Sequence variants of a minibinder against a zinc ribbon domain-containing protein

The target is a zinc ribbon domain-containing protein from Actinomycetes.

Target sequence: MRSARVHVHGTSLPVLPLERRYRYVGPAELREQVRPDGLGRPISSRDDLATWLAEQDEPEREEPFTFVVDTTATLRLAPRRSEHIACAGGDPVLGAGEITFARSHDGWRVSEISNQSTGYCPDVTSWTAVQAALDNAGLDHPGSFTRPIVFRRCLHCRQLNIVKDDHFVCAMCEEPLPAVWNADPPDEPEH

Starting binder sequence: MSKRERMYLEMALIAQEMLEAGEIDSEEYKRAILAIRLMRAGKVNGEQARKIPGDAMVEVMRRAQ

Backbone model:
């Protein structure tokens, strides 16, 4: 894979976002509370998934679980309502959201999957990395996010927004939102 | 940005997430957004803000902690 920048006619252009790393943009206090026992379970096979699901309570197996795709392109799962930052061990991610499984004749398949993570606010184009992680684990899946979430940061008031129905208007200040994903952390010091 | 301002931005994003997930309806959402805007403007404190949307704001604040 080439670097994230390429030169065309003396202009440096970004490479396609399949290689984008999403940094944590949620509450700093939650990052400070990350512990090793909250790290998501790596899932590299259908057997890994079946084993992990057998460890979950029966009623919860068909409920949404927390997932990330870590920087090694590995799917990690955590119990429902886990923090994505904990699931990721405090690190950047290639994807993050919620995932639901359904029984099939030969095991489990992905029935619903989203990029819904307000801690990382990943773009819908993160599907490329998510799909690769699912495919590497051998998991049947829908081929796209079943619930794609569009995140944008307002340039006027800095509010992170979920865009609904292509209505690109900030929920807090009613200014227009950018057409291109921009939910990176603001440039401010950590500690 | 202060910790307080970060908290208000986080609360507003949480309210949006709750609406998207169907956990609150549009009226509860509008009241929560109004309450957060008033807190950011210094016009109400957290106890007063909880009364505007009721249970929805309590849950938003809980998730922001």
């Amino acid at each position: 894979m080439r670097s994230a920048r390429v030169h065309v006619h003396g202009t440096s252009l970004p490479v396609l976002p399949l290689e984008r790393r999403y940094r944590y943009v949620g509450p700093a206090e939650l990052r400070e509370q990350v512990r090793p026992d909250g790290l998501g379970r790596p899932i590299s096979s259908r057997d890994d998934l079946a084993t992990w699901l057998a460890e979950q309570d029966e009623p919860e197996r068909e409920e949404p679980f927390t997932f990330v795709v870590d920087t090694t392109a590995t799917l990690r799962l955590a119990p429902r309502r886990s923090e994505h930052i904990a699931c990721a061990g405090g690190d950047p991610v290639l994807g993050a959201g919620e995932i639901t499984f359904a029984r099939s004749h030969d095991g489990w398949r992905v029935s619903e999957i989203s990029n819904q993570s307000t801690g990382y606010c990943p773009d819908v184009t993160s599907w490329t990395a998510v799909q690769a992680a699912l495919d590497n684990a051998g998991l049947d899946h829908p081929g796209s996010f079943t619930r794609p979430i569009v995140f944008r940061r307002c340039l006027h008031c800095r509010q992170l927004n979920i865009v609904k129905d292509d209505h690109f208007v900030c929920a807090m200040c009613e200014e227009p939102l950018p057409a291109v994903w921009n939910a990176d952390p603001p440039d401010e010091p950590e500690h | 940005m202060s910790k307080r301002e970060r908290m208000y931005l986080e609360m507003a994003l949480i309210a949006q997430e709750m609406l998207e997930a169907g956990e609150i309806d549009s009226e509860e959402y509008k009241r929560a957004i109004l309450a957060i805007r008033l807190m950011r403007a210094g016009k109400v404190n957290g106890e007063q803000a909880r009364k505007i949307p009721g249970d929805a704001m309590v849950e938003v604040m809980r998730r922001a902690q």

All structures and binding effects described here are predicted by computation, not measured in the laboratory.

The first candidate combines R37W and R40F in binder helix 2. Arg37 hydrogen-bonds to the backbone of target Met172 and packs against that residue, while Arg40 grazes target Cys157 and Met172. The variant is predicted to be a compromised binder relative to the starting sequence. It cannot be placed reliably on the target; loss of the Arg37 hydrogen bond may contribute, although the two mutations are not separated.

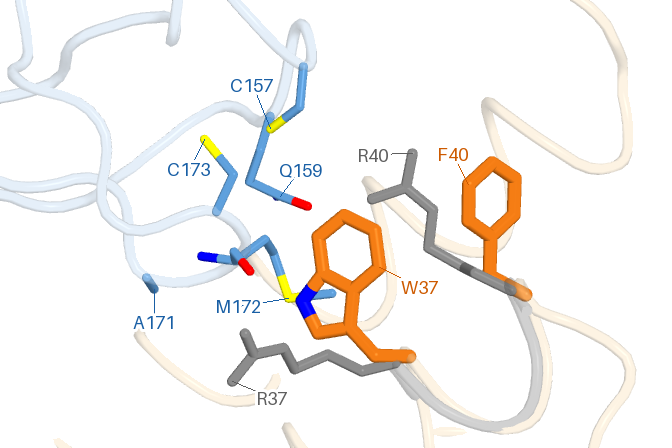
R37W and R40F overlaid on the parent pose near target Cys157 and Met172, with old side chains gray, new ones orange and target residues blue. Here and below, any dashes link polar atoms that lie close in one sampled model; a bond that most other predictions lack is treated as absent in the text.

The next candidate pairs L13A with R37E. In binder helix 1, Leu13 rests against target Thr118 and Leu160; in helix 2, Arg37 engages target Met172. Predicted affinity falls sharply. No dependable binding mode emerges, plausibly because alanine offers less packing surface and a glutamate side chain cannot donate arginine's hydrogen bond.

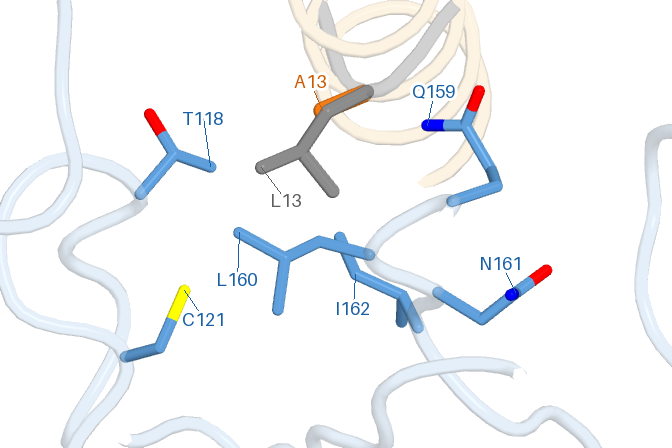
L13A overlaid on the parent pose near target Thr118, Leu160 and Ile162.

Mutation E10I replaces a helix 1 glutamate that touches target Pro27. The modelled variant performs worse than the parent sequence. Its placement is uncertain, so contacts offer no explanation, though the position may prefer a polar side chain.

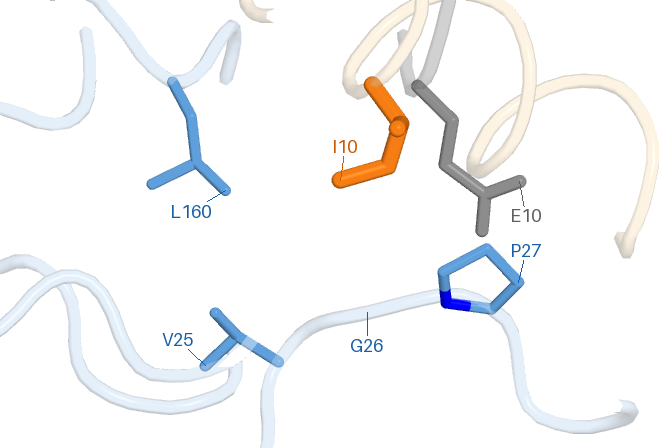
E10I beside target Val25, Gly26 and Pro27.

E10K and E17Y together replace the helix 1 glutamates that contact target Pro27 and Thr118, respectively. Were the binder to take on both, the expected result would be little change in binding. Lys10 keeps its contact and adds a salt bridge to target Glu83, while Tyr17 leans on target Gln116. Any gain may be offset as binder Leu19 and Glu20 lose their packing against target Lys164 and Ile149. Neither mutation is retained.

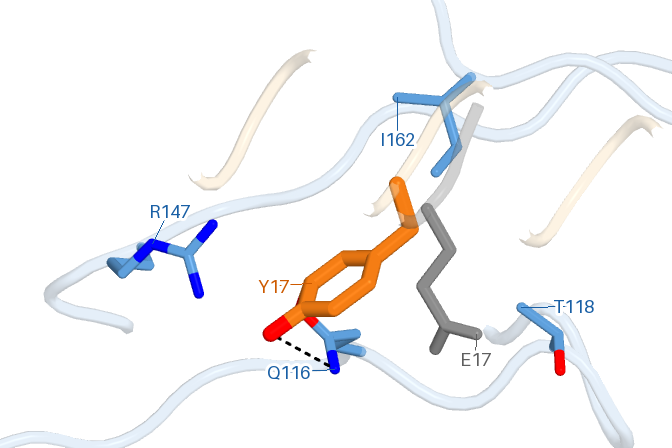
E17Y beside target Gln116 and Thr118.

L13R puts a charge in place of the leucine lying against target Thr118 and Leu160. The predicted direction of binding is downward. The complex is poorly defined, perhaps because arginine is costly to bury against this largely nonpolar patch.

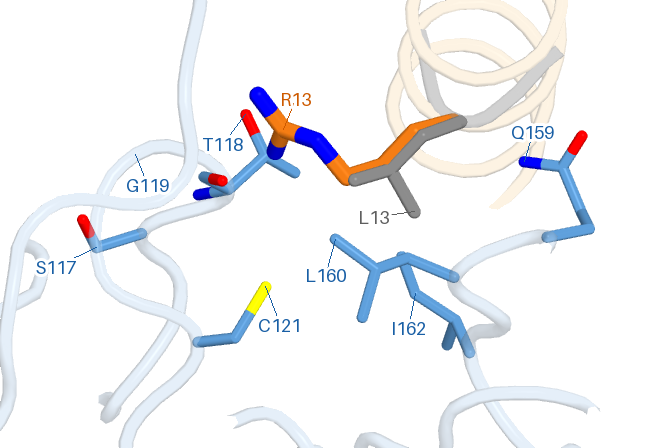
L13R overlaid on the parent pose near target Thr118 and Leu160.

Another helix 1 candidate carries Q16K and L19Y. Gln16 hydrogen-bonds to the backbone of target Leu160 and Ile162 and packs against target Asn161 and Ile162, while Leu19 touches target Lys164. The variant behaves computationally as a severely compromised binder and has no reliable pose. Lysine cannot both donate and accept hydrogen bonds along a strand as glutamine can, which is a possible cause, although the pair does not isolate it.

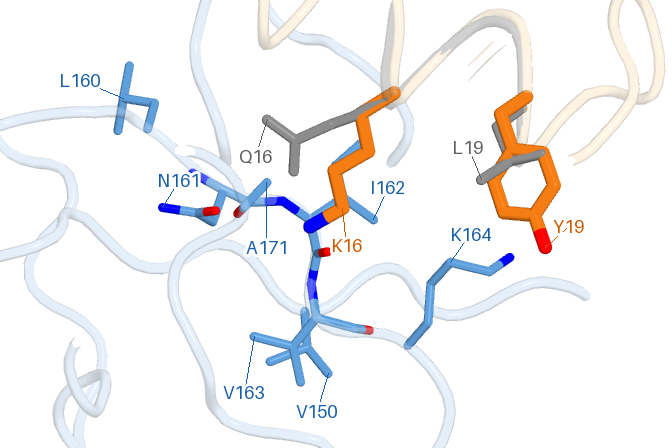
Q16K and L19Y overlaid on the parent pose near target Leu160, Ile162 and Lys164.

E23Y alters a binder loop residue that has no persistent contact with the target. Predicted affinity stays about the same, and the parent sequence is kept. Tyr23 only brushes target Arg81, probably too lightly to matter.

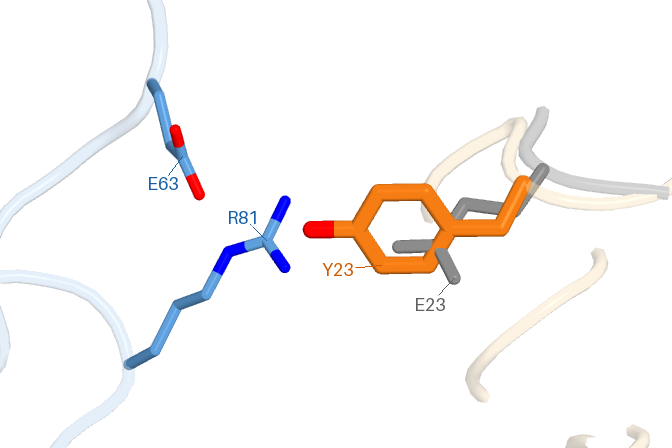
E23Y with target Glu63 and Arg81.

L9E and Q16R both face a target strand from helix 1. Leu9 meets target Gln159 through packing and a backbone hydrogen bond, and Gln16 bonds to the backbone of target Leu160 and Ile162. The variant is predicted to perform far worse than the parent sequence. Its contacts cannot be assigned with confidence, but two new charges, one on a bulky arginine, may prevent close approach to the strand.

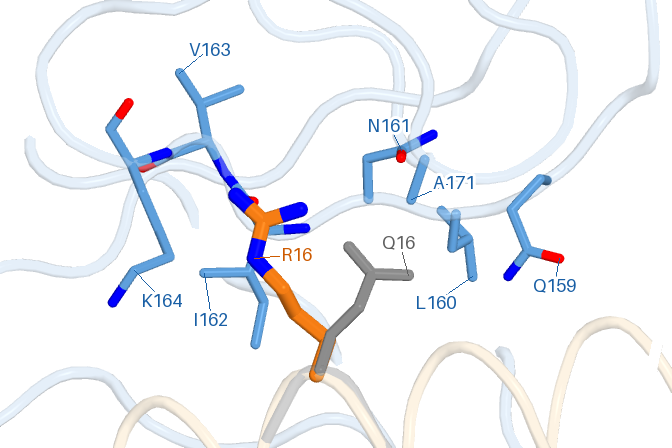
Q16R overlaid on the parent pose near target Leu160, Asn161 and Ile162.

E17S and I36W span two binder helices: Glu17 in helix 1 contacts target Thr118, and Ile36 in helix 2 contacts target Met172. Adopting both would bring a large loss of predicted binding. No clear docking arrangement results. Tryptophan may crowd the methionine, serine may be too short to reach the threonine, or both.

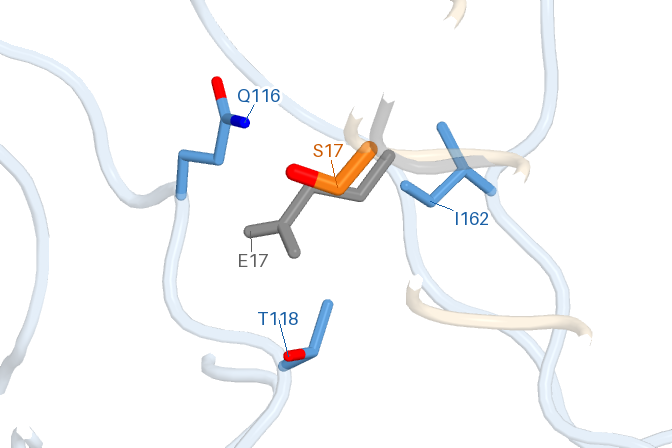
E17S overlaid on the parent pose near target Gln116, Thr118 and Ile162.

E20H replaces a helix 1 glutamate that packs against target Ile149 and forms a salt bridge with target Lys164. Computed binding moves strongly upward, and this candidate becomes the parent sequence. His20 gives up the salt bridge but lies against both Ile149 and Ile162 of the target. A largely neutral ring probably suits these hydrophobic side chains better than a carboxylate does.

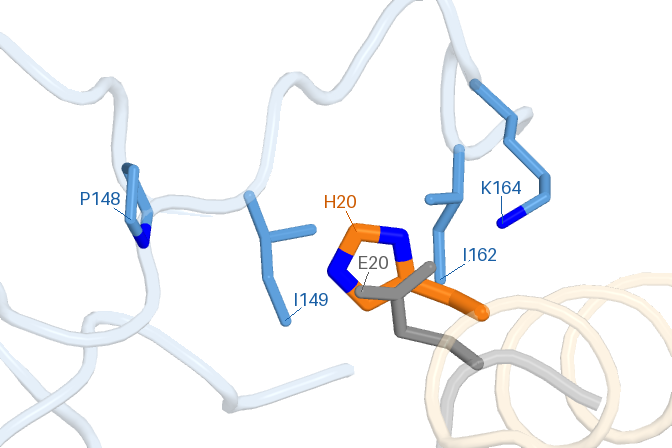
E20H among target Ile149, Ile162 and Lys164.

The L9E and Q16R pair is next applied to the His20 background. Here Leu9 still engages target Gln159, and Gln16 touches target Ala171 in addition to its strand contacts. The variant is modelled as a much weaker binder than the parent sequence. Again its position is unresolved, suggesting that His20 cannot compensate for disruption along the strand.

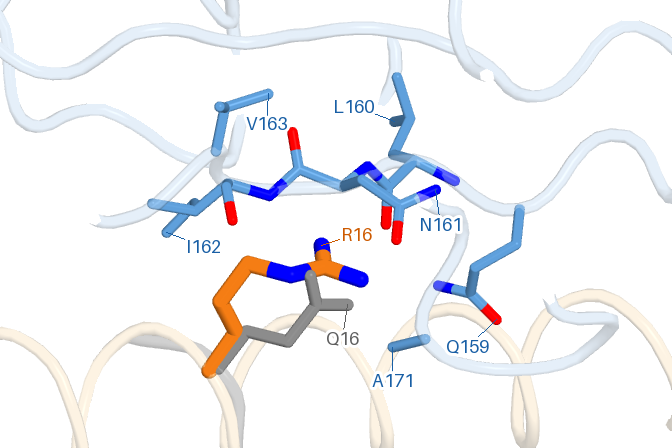
Q16R overlaid on the parent pose near target Leu160, Ile162 and Ala171.

L9R and L19Y replace the helix 1 leucines that contact target Gln159 and Lys164. Predicted affinity goes up, and both mutations enter the parent sequence. Arg9 preserves the interactions with target Gln159 and adds a hydrogen bond to the backbone of target Cys157, while Tyr19 still rests on target Lys164. The added bond or the broader aromatic surface may outweigh two close approaches of like charges, binder Arg9 to target Arg153 and binder Arg62 to target Arg81. Tolerance of Tyr19 also points to Q16K as the likelier liability in the earlier pair.

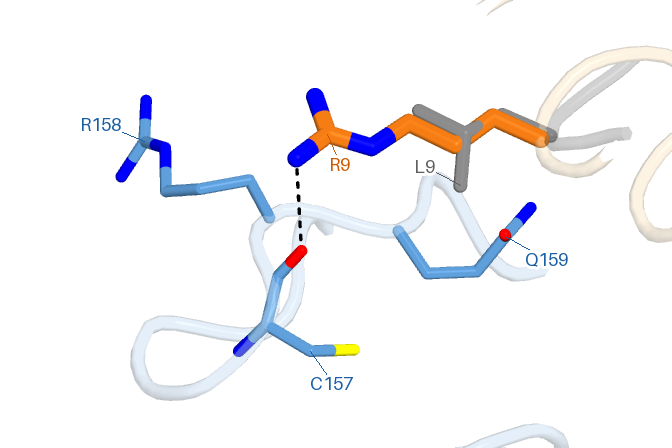
L9R beside target Cys157, Arg158 and Gln159.

A12V is combined with P53G. Ala12 in helix 1 touches target Met172, whereas Pro53 in helix 3 makes no lasting target contact. In the prediction, the variant performs far better than the parent sequence, and both mutations are carried forward. Val12 reaches target Gln159 as well as Met172, and Gly53 stays out of the interface. Elsewhere, binder Arg6 gains a salt bridge to target Glu29, and binder Glu10 leaves target Pro27. Binder Gln16 trades its bond to target Leu160 for one to Asn161, with packing shifting from target Ala171 toward Ile162. Valine may fill the interface more fully, and removing proline may relieve helix strain, but their shares are unknown.

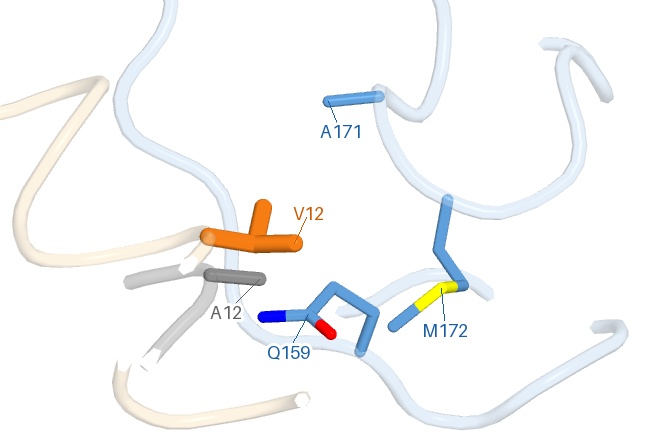
A12V beside target Gln159, Ala171 and Met172.

R9T shortens the binder arginine that bonds to target Cys157 and Gln159 and lies along target Arg158 and Gln159. With this mutation, binding would be expected to remain about the same, so the parent sequence keeps Arg9. Thr9 retains only the backbone hydrogen bond to target Gln159, suggesting that the long side chain's contacts are dispensable in this background.

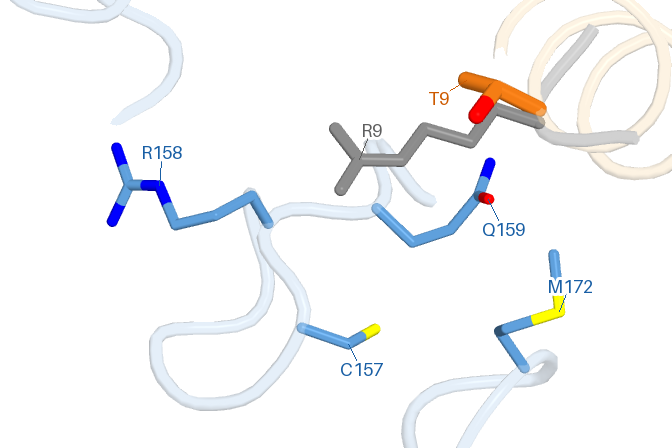
R9T beside target Cys157, Arg158 and Gln159.

R9W and L13Y introduce two aromatic residues into helix 1, where Arg9 runs along target Cys157 to Gln159 and Leu13 sits against target Thr118, Leu160 and Ile162. The predicted direction is steeply downward. No trustworthy complex is obtained. Together with the alanine and arginine candidates, this suggests a leucine-sized site at position 13, although Trp9 may also interfere.

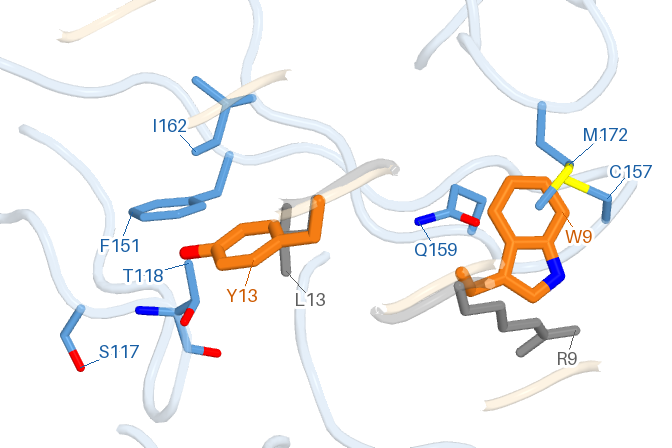
R9W and L13Y overlaid on the parent pose near target Thr118, Gln159 and Ile162.

R40Q changes a helix 2 arginine that now packs against target Met172. The variant is predicted to be roughly equivalent to the parent sequence and is not retained. Gln40 has no stable partner on the target, and binder Val12 also loses touch with the methionine, so neither contact appears essential.

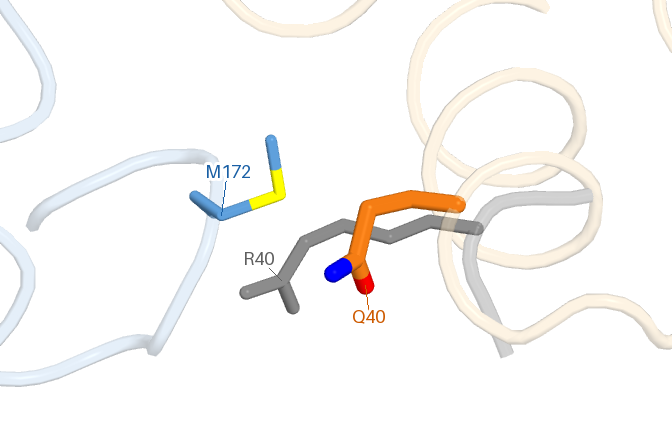
R40Q near target Met172.

R37E, now alone, reverses the charge of a helix 2 residue that bonds to the backbone of target Met172, forms a salt bridge with target Glu174 and packs against both. Predicted affinity drops greatly. Glu37 barely reaches the methionine, and binder His20 loses a hydrogen bond to the backbone of target Pro148, although binder Arg9 gains one to that of target Arg158. The lost arginine contacts and repulsion from target Glu174 are the likely causes.

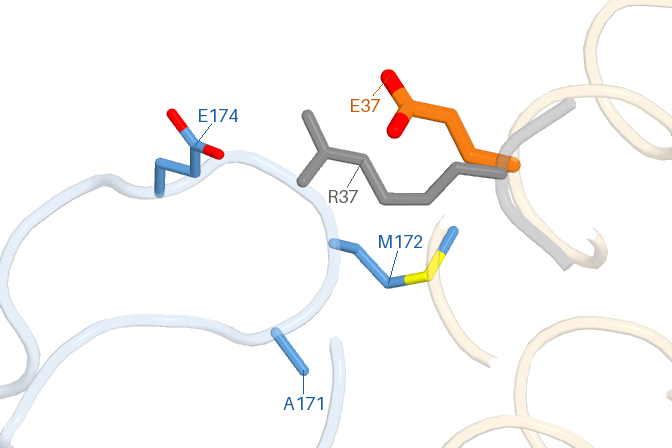
R37E beside target Ala171, Met172 and Glu174.

The best design overall carries L9R, A12V, L19Y, E20H and P53G. Its interface is modelled with confidence, and its predicted binding is far better than that of the starting sequence.

Final binder sequence: MSKRERMYREMVLIAQEMYHAGEIDSEEYKRAILAIRLMRAGKVNGEQARKIGGDAMVEVMRRAQ

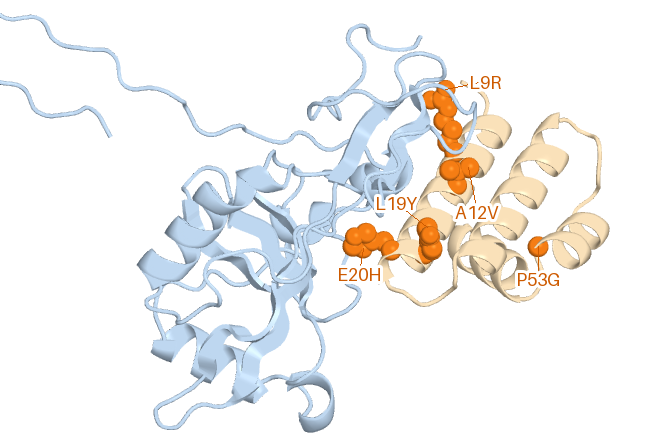
The final complex, with the target pale blue, the binder pale orange and side chains that differ from the start shown as orange spheres.

The predictions favor a binder that lays helix 1 along the target strand from Gln159 to Ile162. On the binder, this calls for leucine at position 13, a neutral hydrogen-bonding glutamine at 16, and histidine rather than glutamate at 20, beside target Ile149 and Ile162. From helix 2, Arg37 is favored for engaging target Met172 and Glu174. Binder Val12 with Gly53, and Arg9 with Tyr19, are supported only as pairs, while positions 9, 23 and 40 tolerate threonine, tyrosine and glutamine, respectively. The predictions argue against an acid at binder position 37, arginine at 13 and isoleucine at 10. On the less direct evidence of paired mutations, they also disfavor long basic residues at 16, smaller or aromatic residues at 13, and large aromatics on helix 2 around target Met172.